The target is the outer membrane lipoprotein carrier protein LolA from Gammaproteobacteria.

Target sequence: MARRSGWIETGCWLLLWLCVSPVWAGDLAAKLALDQPRQFRYQETRHLALLAKPWRGSGFMIADPDGTLVKLQLLPERLVLIATPEELLYYDPVASERRRLALPSSLPQVQGIVLLQHLLRGDLEAVSREFNLEEQETETGWRLVLTPKRPDSPFRRVILGEDDKGRYLTVEERDGDCSLTRLTPDEAGARLKVRIARLLQQAKGE

Starting nanobody, numbered sequentially along the chain: QVQLQESGGGLVQAGGSLRLSCAASGNITFLKSMGWYRQAPGKEREFVAAITSLGEKGYADSVKGRFTISRDNAKNTVYLQMNSLKPEDTAVYYCASGNPIYWGQGTQVTVSS

This is the structural model for those sequences.
């Protein structure tokens, strides 16, 4: 049998992964893939240097196989963020403010929601264009560790994982701010497309 | 390297309203969060409100329902709409920006009873 490992010790295993599928690429991608829209409840804790105490937020996220992500914050206040493949929409019903931004965008503040859009639908190929991916097995689950390829990335490290308590996402930003989000499966199915469409109409002001 | 300029402070009767503004300038490429702190005489500076670049907001319990933070990313400006003002809201209000933290010079808000 030909020796193929000798030339790929550190830098080439990802390329071989694309051609020959070891455990993580096939298994994890299948676990994360969406065949239908899915809704999650989320709880987020943010440690920002600007805040003396951790900030907490909660609400719902809806991920669609077509690439649409909805983040509906309910606490501390209602806020609607929607990323479609073509645009990011922001709607603040308390302030009656709406904003729209075309995608793709190089703006650092947009990169976080776009990353989440790819992660929650399991588009690891899209993620791998900007990040080095490393899968780790743990005693209670698994972790997918993302480190940016570019030094000007707003991220230092992102971890998507699952443990005894369920699915989680950690984000470490280059400047030292960080967050932890817990995701709980809530609802799945084609009815969520109607909910996404209604939230889109709200965010567009239609 | 970031400069923050507050405006909009002043004297107002209890129950009144004020709108504070804070414009950021300088090296502002990655401003992620902006917010407001306040300091009354003899007290420690305390958190009032913060907003992320995507418009996610947080408030101190003492101002929830009365104060609204908002942000114009194109102008790198954050606003604090203060309604139903109380004498205990009297303080110097400082604009702050994310990590690393930069502070404005402060603007005085005085609420008379």
């Amino acid at each position: 049998m030909a020796r193929r490992s000798g030339w790929i010790e550190t830098g080439c295993w990802l390329l071989l992964w694309l051609c020959v599928s070891p455990v993580w690429a096939g298994d994890l991608a299948a676990k994360l893939a969406l065949d239908q829209p899915r809704q999650f409840r989320y709880q987020e804790t943010r440690h920002l240097a600007l805040l003396a105490k951790p900030w907490r937020g909660s609400g719902f996220m809806i991920a669609d196989p077509d690439g649409t992500l909805v983040k509906l914050q309910l606490l501390p206040e209602r806020l609607v963020l929607i990323a479609t493949p073509e645009e990011l929409l922001y709607y603040d019903p308390v302030a009656s403010e709406r904003r729209r931004l075309a995608l793709p965008s190089s703006l650092p503040q947009v990169q976080g929601i776009v990353l989440l859009q790819h992660l929650l639908r399991g588009d690891l190929e899209a993620v791998s264009r900007e990040f080095n991916l490393e899968e780790q097995e743990t005693e209670t689950g698994w972790r997918l560790v993302l480190t940016p390829k570019r030094p000007d990335s707003p991220f230092r490290r992102v971890i998507l994982g699952e443990d005894d308590k369920g699915r989680y996402l950690t984000v470490e930003e280059r400047d030292g701010d960080c967050s932890l989000t817990r995701l709980t499966p809530d609802e799945a199915g084609a009815r969520l497309k109607v909910r996404i469409a209604r939230l889109l109409q709200q965010a567009k002001g239609e | 390297q970031v400069q923050l300029q507050e405006s909009g402070g002043g004297l107002v009767q209890a129950g009144g309203s004020l709108r504070l503004s804070c414009a950021a300038s300088g090296n502002i490429t990655f401003l992620k969060s902006m917010g407001w702190y306040r300091q009354a005489p003899g007290k420690e500076r305390e958190f009032v409100a913060a907003i992320t670049s995507l418009g996610e907001k947080g408030y101190a319990d003492s101002v929830k329902g009365r104060f609204t933070i908002s942000r114009d990313n194109a102008k790198n400006t954050v606003y604090l709409q203060m309604n139903s003002l109380k004498p205990e809201d009297t303080a110097v209000y400082y604009c702050a920006s994310g990590n690393p933290i930069y502070w404005g010079q402060g603007t005085q808000v005085t609420v008379s009873s």

All structures and mutation effects here are computed predictions, not measurements.

## Variant 1: position 57

If the binder's lysine 57, in CDR2, is mutated to isoleucine, predicted binding is poorer. Lys57 makes a backbone hydrogen bond with target Trp55 and a salt bridge with target Asp92. The variant cannot be placed reliably, so the lost charge is only a plausible cause.

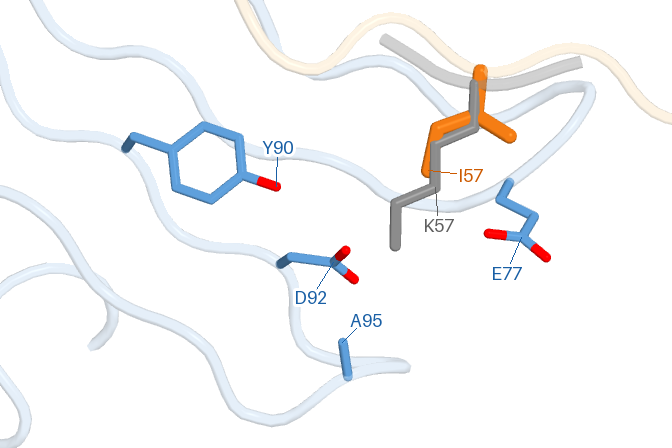
Lysine 57 (gray) to isoleucine (orange), overlaid on the parent's pose, with target Glu77, Tyr90 and Asp92 (blue). Throughout, dashed lines are the polar contacts of just the one model drawn; the discussion ignores those that don't recur across predictions.

## Variant 2: positions 54 and 56

For leucine 54 to asparagine with glutamate 56 to tyrosine, both in CDR2, the model predicts severely impaired binding. In the parent, Leu54 rests against target Gln109, while Glu56 pairs with target Arg46 and Lys71. No dependable binding geometry emerges, and either mutation could be responsible.

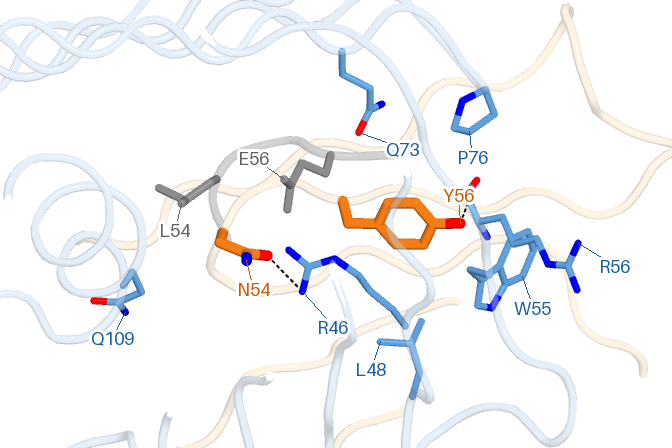
Leucine 54 to asparagine and glutamate 56 to tyrosine, with target Arg46, Trp55 and Gln109.

## Variant 3: positions 54 and 99

By the model's reckoning, leucine 54 to tyrosine with asparagine 99 to glutamine, in CDR3, gives a weaker binder than the parent sequence. Tyr54 adds contact with target Leu81 and a hydrogen bond to the target's Gln109 backbone. Gln99, however, loses the hydrogen bonds to target Asp177 and the Asp175 backbone. That loss may outweigh the gain, though the mutations are not separated.

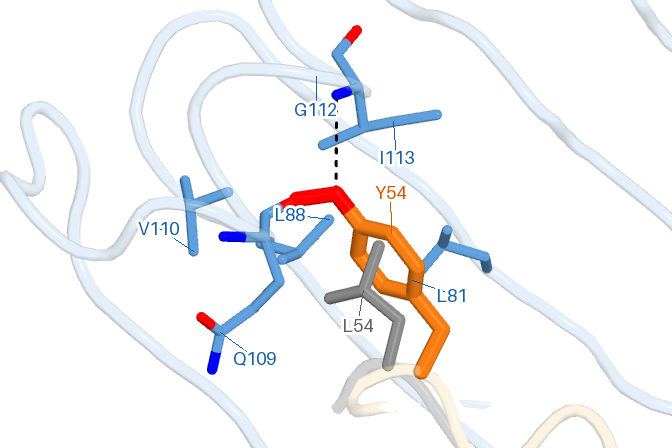
Leucine 54 to tyrosine, with target Leu81, Leu88 and Gln109.

## Variant 4: position 101

For isoleucine 101 to phenylalanine, in CDR3, computed binding is steady. Both side chains lie against target Ala49 and Leu50, so the ring finds no new partner. The starting design remains the parent sequence.

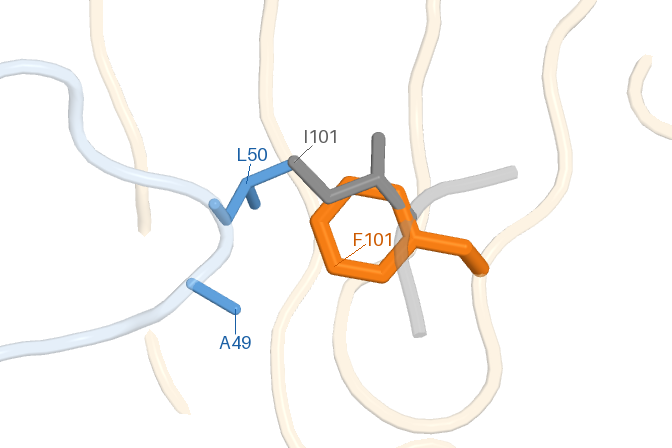
Isoleucine 101 to phenylalanine, with target Ala49 and Leu50.

## Variant 5: positions 57 and 101

With lysine 57 to glycine and isoleucine 101 to phenylalanine, predicted binding goes down sharply. The variant's placement is uncertain, but Phe101 alone is neutral, which points to Gly57. Glycine cannot pair with target Asp92 and may also loosen the binder's backbone.

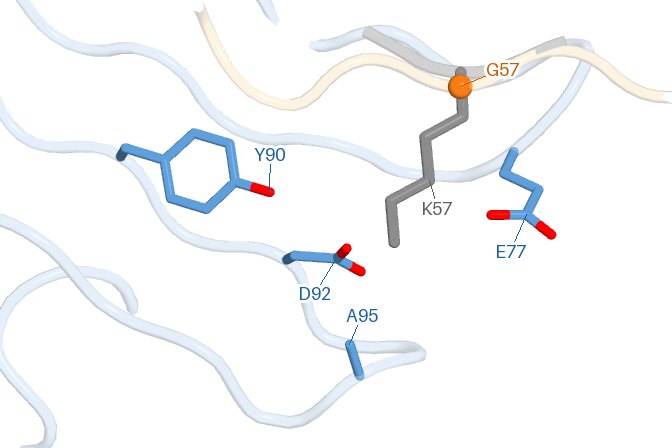
Lysine 57 to glycine, overlaid on the parent's pose, with target Glu77, Tyr90 and Asp92.

## Variant 6: position 56

Glutamate 56 to glutamine is expected to leave the nanobody binding more tightly. Glu56 forms salt bridges with target Arg46 and Lys71 but sits near the target's negatively charged Glu44. Gln56 hydrogen-bonds to both Glu44 and Arg46, and its packing shifts from target Leu79 to Trp55. A neutral amide, able to donate and accept hydrogen bonds, seems to suit this patch of mixed charge. This variant becomes the parent sequence.

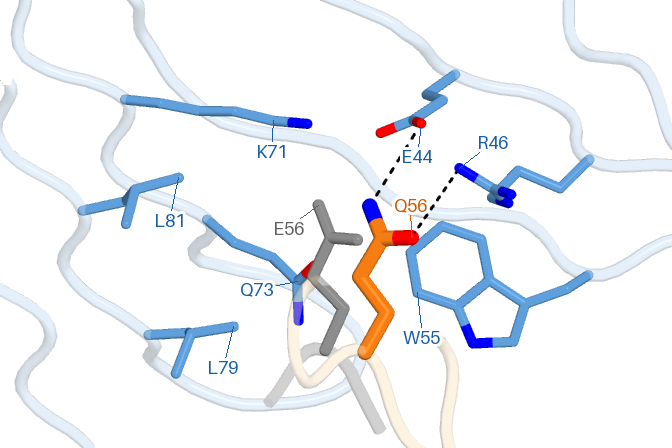
Glutamate 56 to glutamine, with target Glu44, Arg46, Trp55 and Lys71.

## Variant 7: positions 31 and 98

If leucine 31 to isoleucine in CDR1 is combined with glycine 98 to serine in CDR3, modelled binding is comparable. Ser98 settles against target Leu50, while Ile31 makes no lasting contact. Added packing may be offset by lost hydrogen bonds, from binder Gln56 to target Glu44 and from binder Asn99 to target Asp177. Neither mutation is kept.

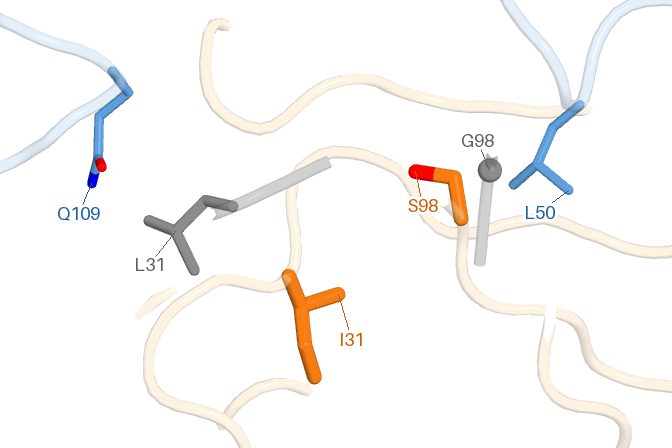
Leucine 31 to isoleucine and glycine 98 to serine, with target Leu50 and Gln109.

## Variant 8: position 57

For lysine 57 to arginine, the model predicts improved binding. Arg57 keeps the bonds to target Trp55 and Asp92, adds a salt bridge with Glu77 and lies against Val94. Its broad guanidinium group apparently serves both acids. Nearby, binder Leu54 gains a backbone hydrogen bond with target Tyr90. Arg57 is carried forward.

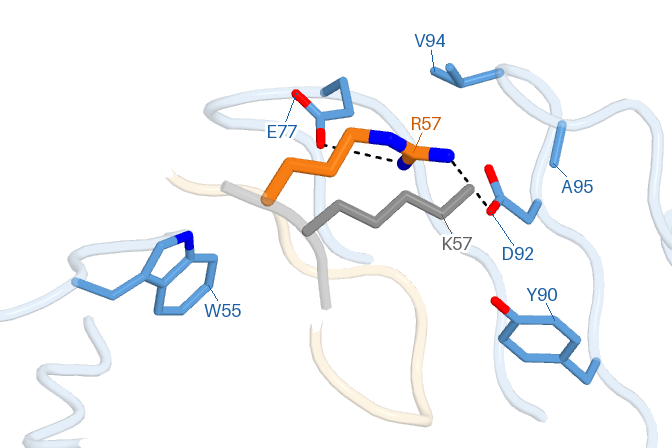
Lysine 57 to arginine, with target Trp55, Glu77, Asp92 and Val94.

## Variant 9: position 99

By the model's reckoning, asparagine 99 to isoleucine makes a weaker binder than the parent sequence. Ile99 still touches target Ala49 and Asp175, but a hydrocarbon side chain cannot hydrogen-bond to Asp177 or the Asp175 backbone. Packing alone appears insufficient here.

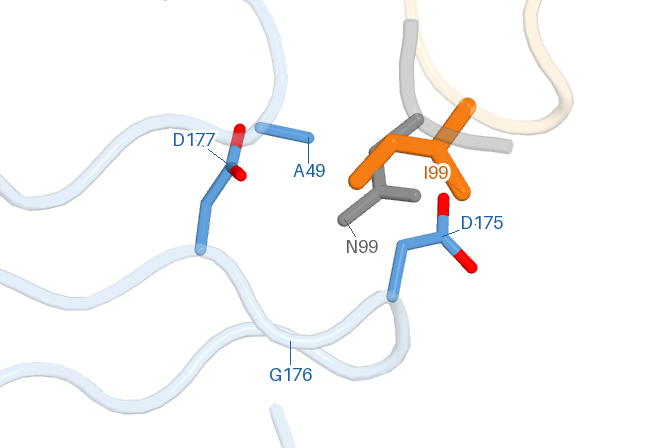
Asparagine 99 to isoleucine, with target Ala49, Asp175 and Asp177.

## Variant 10: position 99

For asparagine 99 to arginine, predicted binding is lower. The arginine forms a salt bridge with target Asp177 but gives up the hydrogen bond to the Asp175 backbone. The fit of a short amide seems to matter more than complementary charge, and Asn99 stays.

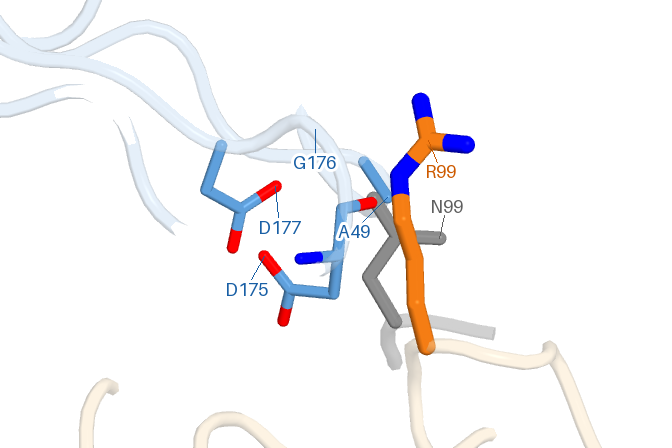
Asparagine 99 to arginine, with target Ala49, Asp175 and Asp177.

## Variant 11: positions 30 and 55

With phenylalanine 30 to glutamate in CDR1 and glycine 55 to tyrosine in CDR2, computed binding stays put. Glu30 pairs with target Arg174 but approaches the like-charged Asp175. Tyr55 meets target Leu79 and Tyr90, while binder Leu54 loses its backbone bond to Tyr90. Gains and losses may cancel, and the parent sequence is unchanged.

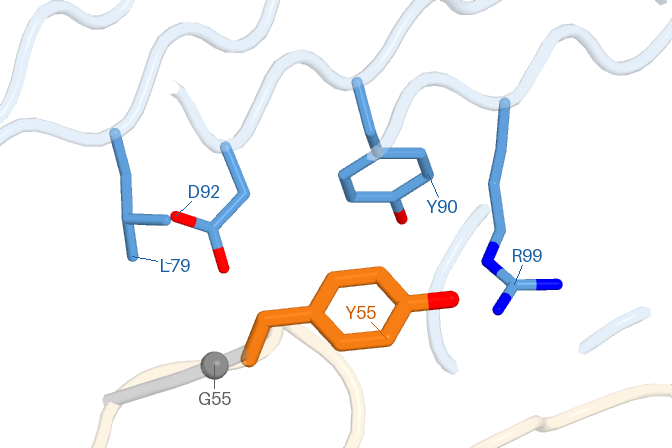
Glycine 55 to tyrosine, with target Leu79, Tyr90 and Asp92.

## Variant 12: positions 33 and 54

Serine 33 to aspartate, in CDR1, with leucine 54 to phenylalanine is expected to tighten binding. In place of Leu54's backbone bond to target Tyr90, Phe54 nestles among target Leu81, Leu88, Tyr90 and Gln109. Ser33 only grazes target Leu50, and Asp33 brings negative charge near target Asp177. The ring's largely hydrophobic packing is a plausible explanation, but neither mutation is tested alone. Both enter the parent sequence.

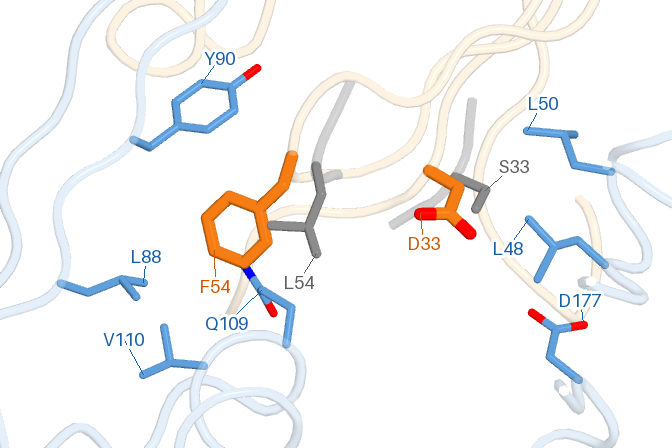
Serine 33 to aspartate and leucine 54 to phenylalanine, with target Leu88, Tyr90, Gln109 and Asp177.

## Variant 13: positions 31 and 96

If leucine 31 to methionine is combined with alanine 96 to isoleucine in CDR3, predicted binding is about the same. Met31 loses Leu31's backbone hydrogen bond with target Gln109, while Ile96 makes fuller contact with target Leu50 than alanine does. The trade appears even, and neither mutation is retained.

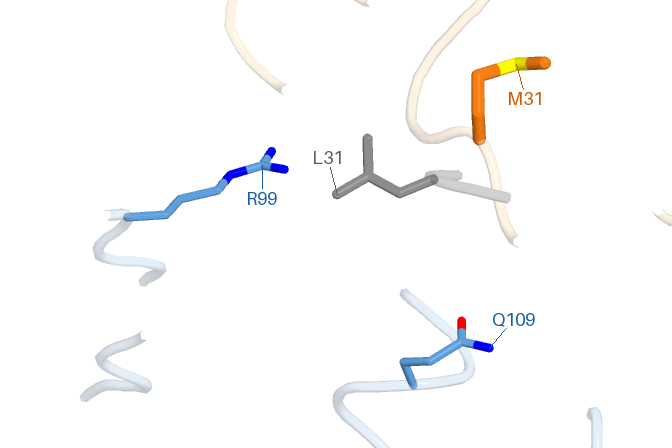
Leucine 31 to methionine, with target Arg99 and Gln109.

## Variant 14: positions 99 and 100

For asparagine 99 to serine with proline 100 to leucine, in CDR3, the model predicts impaired binding. Unlike proline, Leu100 reaches target Ala49 and Leu50, but binder Ile101 loses its hold on Leu50. Ser99 lacks asparagine's hydrogen bonds, a likely cost given the other variants at 99, although Leu100 may contribute. Both are dropped.

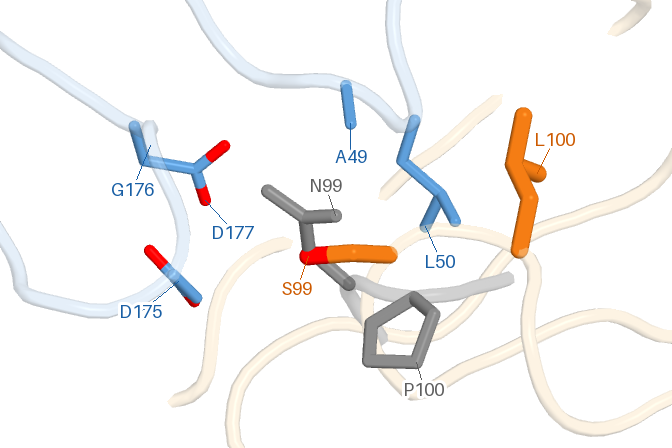
Asparagine 99 to serine and proline 100 to leucine, with target Ala49, Leu50, Asp175 and Asp177.

## Variant 15: positions 53 and 58

By the model's reckoning, serine 53 to phenylalanine with glycine 58 to alanine, both in CDR2, gives a stronger binder than the parent sequence. The local contacts do not explain why: residue 53 still meets target Gln109, and residue 58 still only brushes target Leu51 and Trp55. Elsewhere, binder Phe54 reaches target Val110 and binder Asp72 pairs with target Arg99, suggesting a small shift in seating. Both mutations are kept.

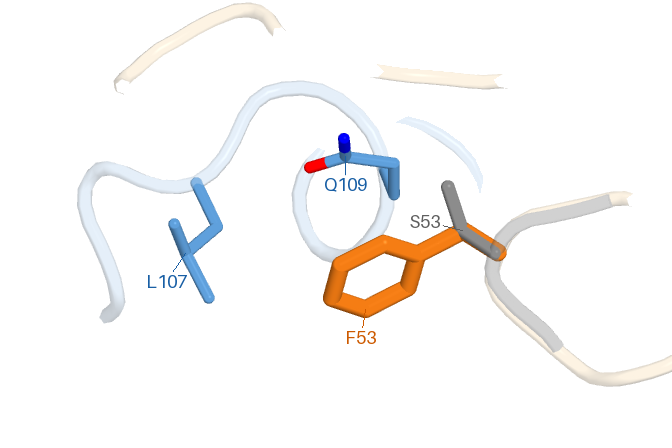
Serine 53 to phenylalanine, with target Leu107 and Gln109.

## The resulting design

Variant 15 is the best overall, with a confidently modelled interface and far better predicted binding than the start. It carries Asp33, Phe53, Phe54, Gln56, Arg57 and Ala58.

Final sequence: QVQLQESGGGLVQAGGSLRLSCAASGNITFLKDMGWYRQAPGKEREFVAAITFFGQRAYADSVKGRFTISRDNAKNTVYLQMNSLKPEDTAVYYCASGNPIYWGQGTQVTVSS

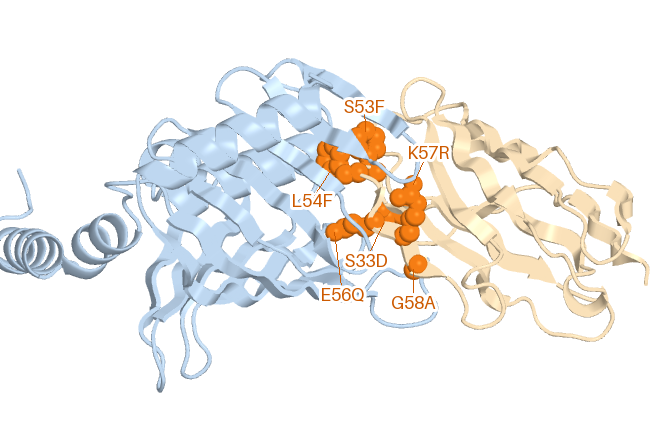
The final complex, with LolA pale blue, the nanobody pale orange and the mutated side chains as orange spheres.

## What LolA favors

The predictions favor an interface carried by CDR2 and binder position 99. The clearest preferences, each backed by single mutations, are glutamine at 56 beside target Glu44 and Arg46, arginine at 57 for target Glu77 and Asp92, and asparagine at 99 for target Asp175 and Asp177. Phenylalanine at 54 appears to suit the hydrophobic patch around target Leu81, Leu88 and Tyr90, though it, Asp33, Phe53 and Ala58 are supported only by paired mutations.

Other contacts appear in both the starting and final designs but are untested. Binder Lys32 pairs with target Glu173, Asp175 and Asp177, and the binder's framework Tyr37 and Phe47 hold the target loop from Leu50 to Ala52.

The predictions disfavor a negative charge at 56, removing the positive charge at 57, and replacing Asn99, even with a residue that forms a salt bridge. Extra bulk against target Leu50 brings no evident gain in the variants tried.